# Reviewing a helical minibinder against a mosquito MD-2-related lipid-recognition protein

This site asks two helices to grip a surface made mostly of loops, where aliphatic side chains and prolines lie among exposed backbone groups and acidic residues. Covering such a surface means displacing water without stranding polar atoms. The target is an MD-2-related lipid-recognition domain-containing protein from mosquitoes (Culicidae).

Target sequence: MSKLLLFAVACLIVPSSFGQLEVQKCKKGSIPTKLVIEGCSKAPCTIVNGQNLKFSAEFINPTATNTLKAKVIPRLAGLTIPYELPKEHQDGCQKLNNAKCPLEANQRIEASGDVPVESPVSNVKINIEFQLHADSGIAVCFKIDAKVVNK

The starting 68-residue minibinder: QSPEEILREELLLTRQLAEQTMKSLRAVRARIAGNEAEAKKFRQWQNFYREVKAKHAMVIRMLRALAQ

Predicted structure:
Amino acid sequence: MSKLLLFAVACLIVPSSFGQLEVQKCKKGSIPTKLVIEGCSKAPCTIVNGQNLKFSAEFINPTATNTLKAKVIPRLAGLTIPYELPKEHQDGCQKLNNAKCPLEANQRIEASGDVPVESPVSNVKINIEFQLHADSGIAVCFKIDAKVVNK
Amino acid sequence: QSPEEILREELLLTRQLAEQTMKSLRAVRARIAGNEAEAKKFRQWQNFYREVKAKHAMVIRMLRALAQ
């Protein structure tokens, strides 16, 4: 009978998602199975203009691909803010920790990066859509709210 | 949240966005100096500014309609 009490205590120590984030789904592409953004435990993420953003993610690659291209689409009030990732951060194949391109279908991928934040818009909440484009289409897509602040 | 409260928030956001976009336009204009990449960026920001101003004006019209 005392074994049920031990299970109750163990269940009260719920594994916390240390910085793991909930994200919004897109119409196409899957969300990551794990996403961590350094300094952000819950959206909206406060990110500092002029500093780098450190992230790590895990996803299942849906289809075989030779390429992965990252795109970031910031939106506010239903408008798309002009933005392009720096070219050196557009190649998702350069951010993989447990694999290298070409990737296989249903392959578990771990990725991480350290990306500069340069935003002309600050002190308002913006919606950030992140896309990974594989050869056959969007493999990963998610949206997350962020607030860019100035130093 | 009422329709009026939503529109008042959008009014504030579009005003702030217009102010920040104008600062970005001025900064890019100072860097153009015959640089085609910066000139393209300037045109993209001009177009975005126009869109922001149009959204702001629409929110004002919708707020006025609610006051009827």
């Amino acid at each position: 009978m005392s074994k049920l009490l031990l299970f109750a205590v163990a269940c009260l120590i719920v594994p916390s998602s240390f910085g793991q984030l909930e994200v919004q789904k897109c119409k196409k592409g899957s969300i990551p199975t794990k996403l961590v953004i350094e300094g952000c435990s819950k959206a909206p993420c406060t990110i500092v203009n002029g500093q780098n953003l450190k992230f790590s993610a895990e996803f299942i690659n849906p289809t075989a691909t030779n390429t992965l291209k990252a795109k970031v689409i910031p939106r506010l009030a239903g408008l798309t803010i002009p933005y392009e990732l720096p070219k050196e951060h557009q190649d998702g194949c350069q951010k993989l920790n447990n694999a290298k391109c070409p990737l296989e279908a249903n392959q578990r991928i771990e990725a991480s990066g350290d990306v500069p934040v340069e935003s002309p818009v600050s002190n308002v909440k913006i919606n950030i859509e992140f896309q990974l484009h594989a050869d056959s289409g969007i493999a990963v897509c998610f949206k997350i709210d962020a607030k860019v602040v100035n130093k | 949240q009422s329709p009026e409260e939503i529109l008042r928030e959008e009014l504030l956001l579009t005003r702030q966005l217009a102010e920040q976009t104008m600062k970005s336009l001025r900064a890019v204009r100072a860097r153009i100096a015959g640089n085609e990449a910066e000139a393209k960026k300037f045109r993209q920001w001009q177009n975005f500014y126009r869109e922001v101003k149009a959204k702001h004006a629409m929110v004002i019209r919708m707020l006025r309609a609610l006051a009827q």

All structures and effects on binding described here come from a prediction model, not from laboratory measurement.

At the start, binder helix 1 meets target Leu76, Val121, Ser122 and Val124, while helix 2 follows the target loop from Ala77 to Pro82 and reaches Pro120. Each round makes substitutions in the incumbent, the best design so far.

## Round 1: T14V/W45Y

Binder Thr14 grazes target Ala77, and binder Trp45 rests against target Ile81, Pro82 and Pro120. Predicted binding after T14V/W45Y is much stronger, and this design becomes the incumbent.

Tyr45 keeps both target prolines but gives up Ile81, while Val14 makes no lasting contact. Elsewhere, binder Ser24 now touches target Pro120 and hydrogen-bonds to its backbone, and binder Lys40 forms a salt bridge with target Glu84. The smaller ring may let the helices settle closer, although this round cannot separate the two substitutions.

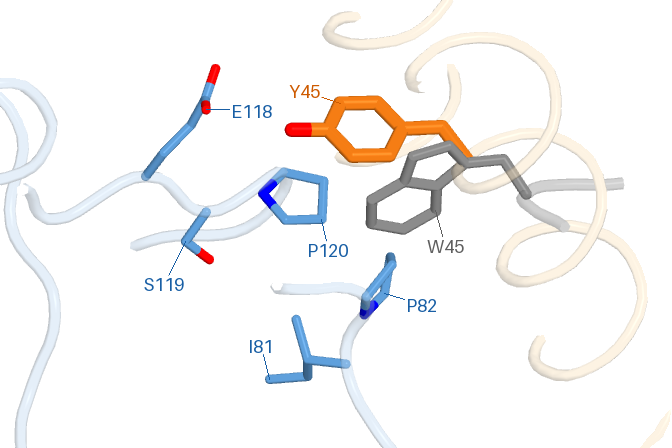
W45Y, with the old side chain gray, the new one orange, and target Ile81, Pro82 and Glu118 through Pro120 blue. Here and below, any dashes link polar atoms that lie close in one sampled model; the discussion ignores those that don't recur across predictions.

## Round 2: S24F/K40N/Q44L/K55L

Binder Ser24 and Lys55 hydrogen-bond to the backbones of target Pro120 and Ala77, respectively. Binder Lys40 pairs with target Glu84, and binder Gln44 brushes target Pro82 and Glu84. The predicted outcome is a large loss of affinity.

The model finds no reliable placement for the variant. Phenylalanine and leucine side chains cannot donate hydrogen bonds, and asparagine has no charge, so several polar anchors probably disappear together.

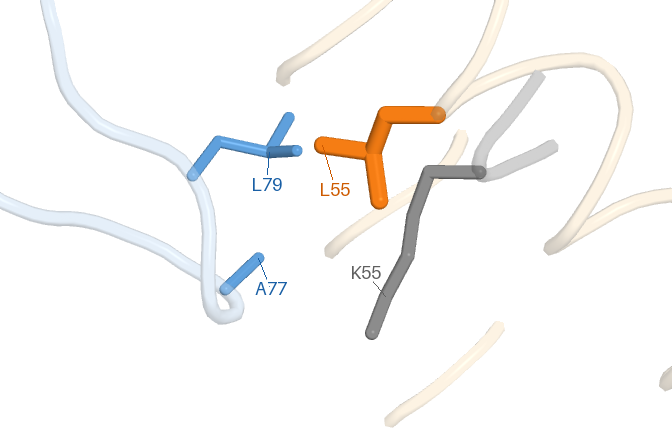
K55L, overlaid on the earlier pose beside target Ala77 and Leu79.

## Round 3: L13K/Q20R

Binder Leu13 lies against target Leu76 and Val124, while binder Gln20 contacts target Val121 and hydrogen-bonds to the Ser122 backbone. Modeling suggests that L13K/Q20R greatly loosens binding relative to the incumbent.

The new contacts are uncertain. Lysine brings charge to a nonpolar patch, and arginine may be too long to preserve the backbone bond; either could be responsible.

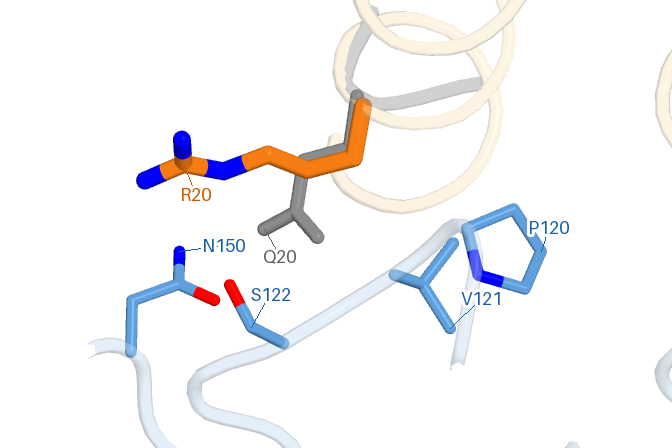
Q20R, overlaid on the earlier pose near target Pro120, Val121 and Ser122.

## Round 4: L13E/Q16E/Q44H/Y45V

Binder Leu13 covers target Leu76 and Val124, and binder Tyr45 spans target Pro82 and Pro120. Binder Gln16 skims target Ser122 through Val124, as Gln44 does target Pro82 and Glu84. Incorporating these substitutions is expected to reduce affinity sharply.

No dependable complex emerges. Glutamate is costly to bury against aliphatic residues, and valine is probably too short to span the prolines.

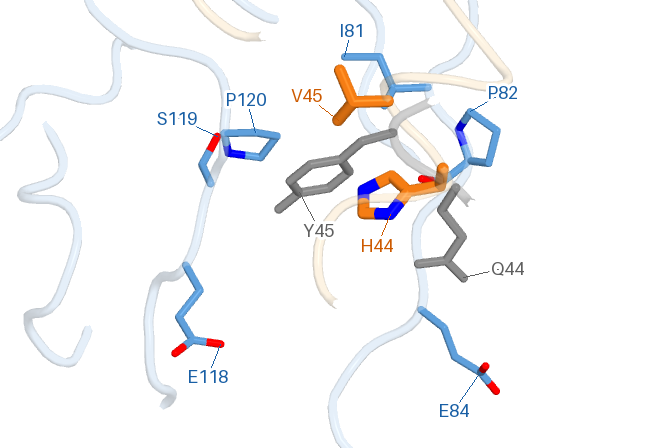
Y45V and Q44H near target Ile81, Pro82, Glu84 and Pro120.

## Round 5: I6Q/L12E

Binder Ile6 and Leu12, both in helix 1, have no stable contact with the target. Computed binding after I6Q/L12E is about the same, so the incumbent stays.

Neither new residue engages the target, although binder Gln20 gains a hydrogen bond to target Ser122. These positions likely accept polar side chains because they lie outside the interface.

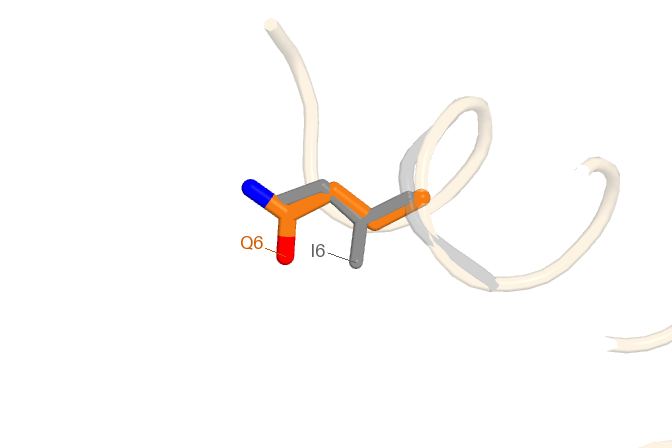
I6Q, with no target residue near enough to draw.

## Round 6: L13K/Y45L

Binder Leu13 sits on target Leu76 and Val124, and binder Tyr45 on target Pro82 and Pro120. For L13K/Y45L, the prediction is a large loss of affinity.

The binder's position is unresolved. Leucine keeps position 45 hydrophobic but lacks the flat aromatic face that suits proline rings. However, L13K also appears in round 3 and might explain the loss alone.

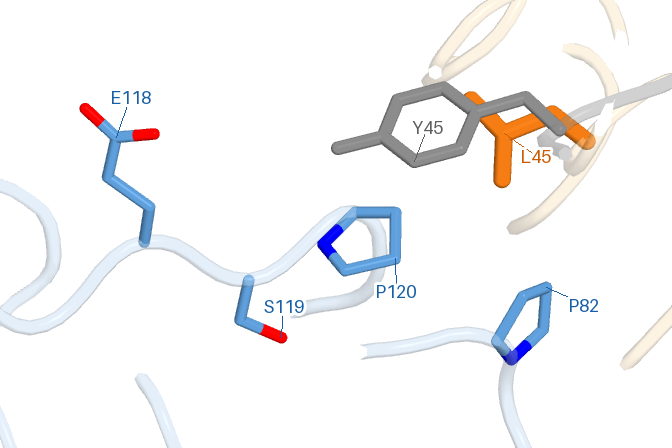
Y45L beside target Pro82, Glu118, Ser119 and Pro120.

## Round 7: K41S/F48L

Binder Lys41 leans on target Glu118 and forms a salt bridge with it, while binder Phe48 lies along target Leu79, Thr80, Ile81 and Pro82. The model suggests that K41S/F48L loosens binding severely.

There is no trustworthy geometry to inspect. Serine removes the charge pairing, and leucine probably covers less of the loop than a phenyl ring does.

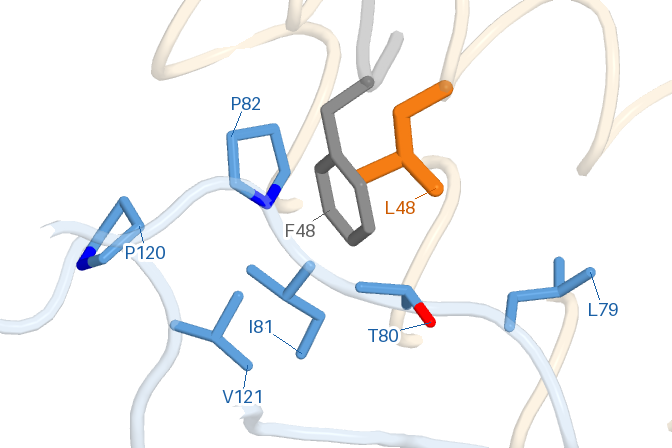
F48L with target Leu79 through Pro82, Pro120 and Val121.

## Round 8: E10W/F48I

Binder Glu10 has no steady partner, whereas binder Phe48 covers target Leu79 through Pro82. Incorporating E10W/F48I is predicted to cut affinity steeply.

The variant cannot be placed with confidence. Suspicion falls on isoleucine, whose branched shape is a poor replacement for a ring, though a bulky Trp10 could also interfere.

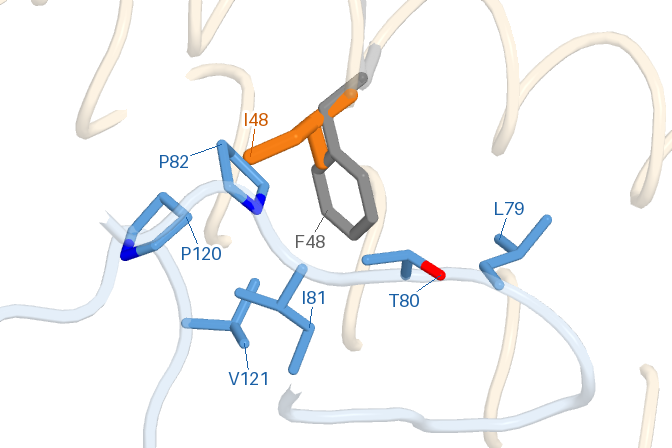
F48I, overlaid on the earlier pose along target Leu79 through Pro82.

## Round 9: E10Q/F48M

The same binder residues change: Glu10, free of steady contacts, and Phe48, against target Leu79 through Pro82. Predicted binding after E10Q/F48M is much weaker.

Again the complex is poorly defined. Because E10Q is mild, the result suggests that a flexible hydrophobic chain cannot stand in for the rigid ring at position 48.

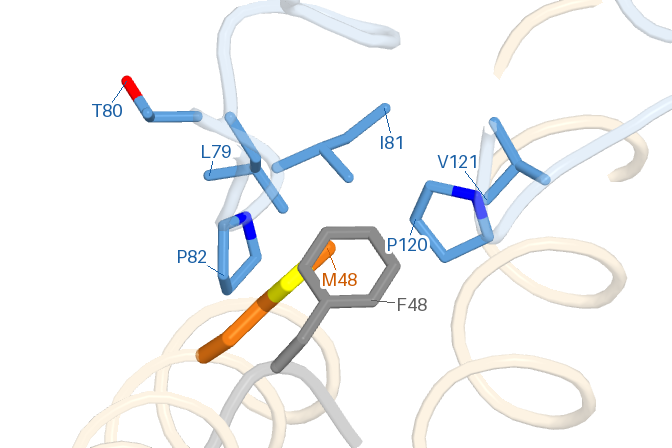
F48M among target Leu79 through Pro82, Pro120 and Val121.

## Round 10: Q20H/K41R/F48H/E51F

Binder Gln20 engages target Val121 and Ser122, and binder Lys41 pairs with target Glu118. Binder Phe48 covers target Leu79 through Pro82, while binder Glu51 only skims target Leu79 and Thr80. The computed outcome is a large loss of affinity.

No convincing arrangement results. Histidine is aromatic but smaller and more polar than phenylalanine, and at position 20 it may miss the backbone bond. The individual effects cannot be separated.

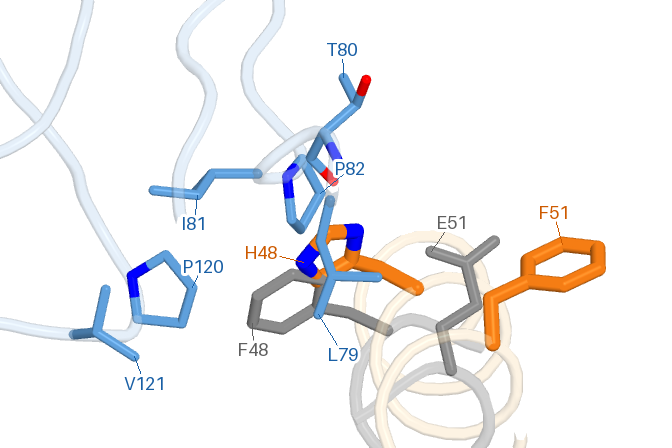
F48H and E51F, overlaid on the earlier pose by target Leu79 through Pro82.

## Round 11: Q44I/F48L

Binder Gln44 lightly meets target Pro82 and Glu84, a helical turn from binder Phe48 on target Leu79 through Pro82. The modeled complex suggests that Q44I/F48L loosens binding greatly.

Here the contacts are readable: of the target's residues, Ile44 and Leu48 each hold only Pro82. Binder Ser24 also loses target Pro120, and binder Lys40 loses target Glu84. This suggests that Phe48 both covers the loop and helps align more distant contacts, though Ile44 may contribute to the loss.

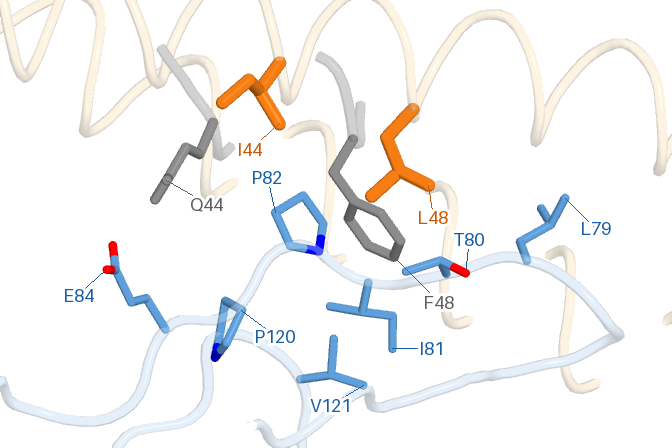
F48L and Q44I near target Leu79 through Pro82 and Glu84.

## Round 12: L17A/Y45T/V52I/K55L

Binder Leu17 bridges target Leu76 and Val121, and binder Tyr45 bridges target Pro82 and Pro120. Binder Val52 grazes target Leu79, and binder Lys55 bonds to the backbone of target Ala77. Incorporating this set is expected to reduce affinity heavily.

The model settles on no clear binding mode. Alanine and threonine probably leave gaps over both target loops, while Leu55 cannot supply the hydrogen bond.

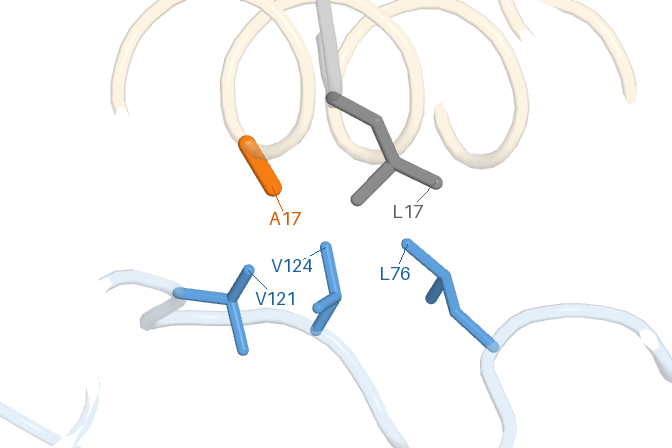
L17A facing target Leu76, Val121 and Val124.

## Round 13: E10L/A33G/Q44M/R64E

Binder Gln44 brushes target Pro82 and Glu84. Binder Glu10, Arg64 and the loop residue Ala33 make no lasting contact. Predicted binding after these substitutions is stronger, and all four pass into the new incumbent.

Met44 settles against target Pro82 and Tyr83, Leu10 just reaches target Ala77, and binder Arg31 gains a salt bridge to target Glu118. Methionine's long, flexible chain plausibly extends the nonpolar patch beside binder Tyr45 and Phe48, but the gain belongs to the set as a whole.

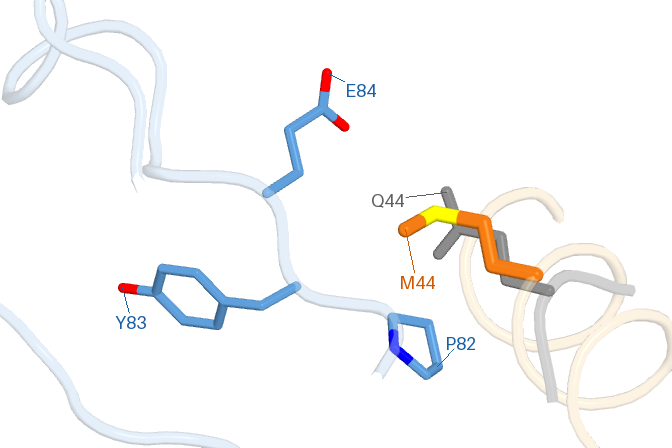
Q44M beside target Pro82, Tyr83 and Glu84.

## Round 14: L13P/Y45M/F48E/K55G

In the new incumbent, Leu13 touches target Leu76, Tyr45 spans target Pro82 and Pro120, Phe48 covers target Leu79 through Pro82, and Lys55 engages target Ala77 and Leu79. The predicted outcome is a large loss of affinity.

No credible interface remains to examine. Proline and glycine can destabilize helices, and both aromatic contacts are removed, so fold and fit may suffer together.

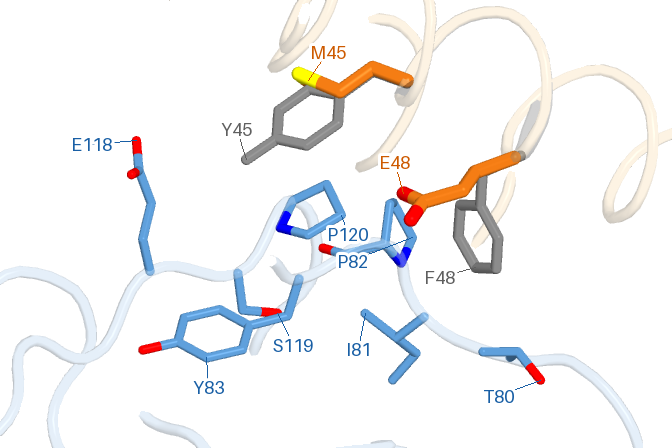
F48E and Y45M, overlaid on the earlier pose near target Thr80 through Tyr83 and Pro120.

## Round 15: L10E/L17I/N35D/E51Q

Binder Leu17 contacts target Leu76 and Val121. Binder Leu10 grazes target Ala77, binder Glu51 skims target Leu79 and Thr80, and Asn35 in the binder's loop has no steady partner. The modeled complex suggests that this set loosens binding relative to the incumbent.

Ile17 keeps target Leu76 but loses Val121, Glu10 disengages, and Gln51 brushes only target Leu79. Binder Gln16 loses a hydrogen bond to the target Ser122 backbone, and binder Arg31 loses its salt bridge. New contacts from binder Leu13 to target Val124 and from binder Val52 to target Leu79 do not compensate. Isoleucine, branching nearer the backbone, may be unable to reach both target loops.

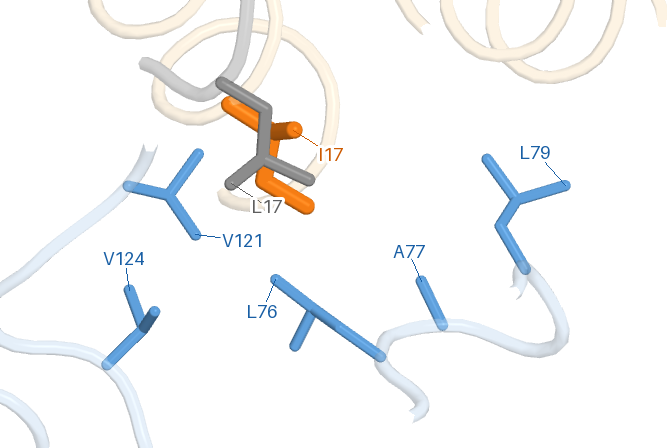
L17I among target Leu76, Ala77, Leu79, Val121 and Val124.

## Round 16: L12E/V14T

Neither Leu12 nor Val14 of the binder holds a steady target contact. Incorporating L12E/V14T is predicted to leave affinity about the same, and the incumbent is retained.

Both replacements stay off the interface. Binder Gln20 gains a hydrogen bond to target Ser122 as binder Gln16 loses its own. Since restoring Thr14 costs little here, W45Y is the likelier source of the gain in round 1.

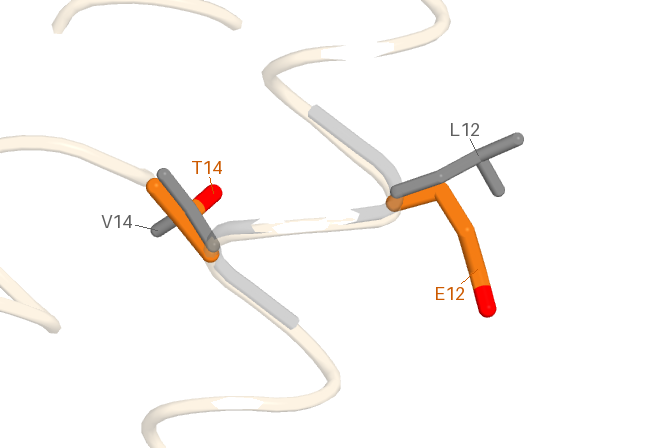
L12E and V14T, with no target residue close enough to show.

## Round 17: L13M/F48T

Binder Leu13 rests on target Leu76, and binder Phe48 on target Leu79 through Pro82. Modeled binding after L13M/F48T is much weaker.

The placement is too uncertain to assign contacts. Methionine is a fairly conservative replacement, so small, polar Thr48 is the more probable cause.

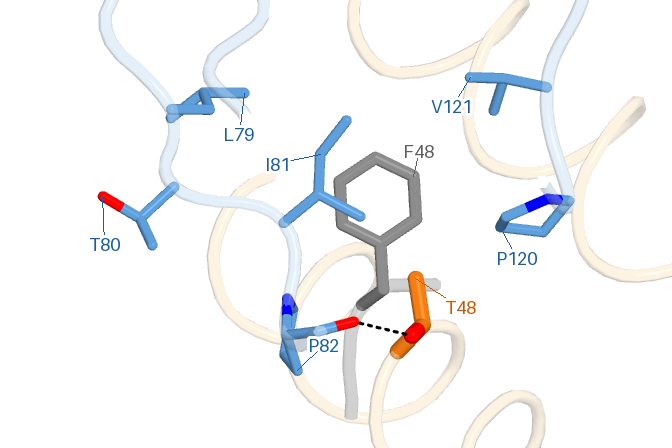
F48T against target Leu79 through Pro82, Pro120 and Val121.

## Round 18: T21A/M44Q

Binder Thr21 lightly touches target Pro120 and Val121, while binder Met44 lies on target Pro82 and Tyr83. The prediction for T21A/M44Q is a large loss of affinity.

No reliable complex forms in the model, and the known contacts do not fully explain why. An earlier incumbent accommodates Gln44, so Thr21 may matter more than its light contact implies.

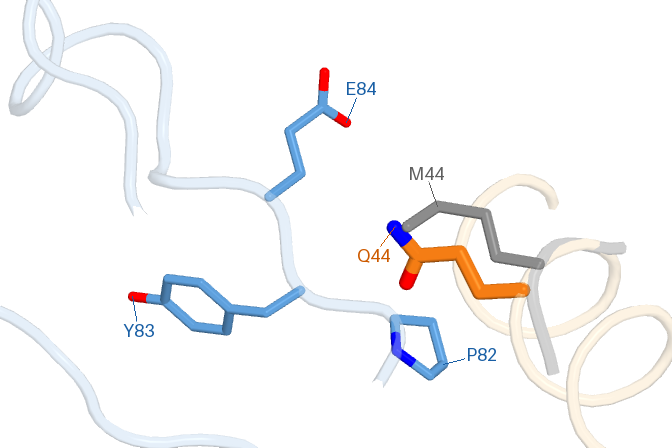
M44Q, overlaid on the earlier pose beside target Pro82, Tyr83 and Glu84.

## The resulting design: E10L/T14V/A33G/Q44M/W45Y/R64E

The best design overall comes from round 13 and includes the round 1 substitutions. It is predicted to bind far better than the start, with a confidently modeled interface.

Final sequence: QSPEEILRELLLLVRQLAEQTMKSLRAVRARIGGNEAEAKKFRMYQNFYREVKAKHAMVIRMLEALAQ

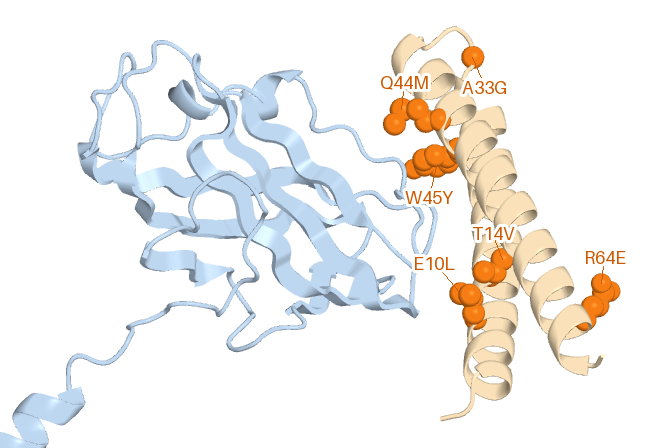
The whole final complex, with the target pale blue, the binder pale orange, and side chains that differ from the start as orange spheres.

## What this target wants from a binder

The predictions favor an aromatic center on helix 2: Phe48 along target Leu79 through Pro82, and tyrosine at position 45 across target Pro82 and Pro120, with flexible, nonpolar Met44 reaching target Tyr83. On helix 1 they favor leucines at positions 13 and 17 over target Leu76, with Leu17 also meeting target Val121.

Around that center, the favored design places hydrogen-bonding side chains on the target backbone: Gln16 and Gln20 at target Ser122, Ser24 at target Pro120, and Lys55 at target Ala77. Positive charges meet the acidic edge, with binder Lys40 at target Glu84 and binder Arg31 and Lys41 at target Glu118. Binder positions 6, 12 and 14 appear to tolerate polar residues.

The predictions disfavor variants that replace binder Phe48, remove the ring at 45, put charge at 13, shorten or reshape Leu17, or strip the polar anchors, and they suggest caution at Thr21. Every round combines substitutions, so these preferences for individual positions remain inferences.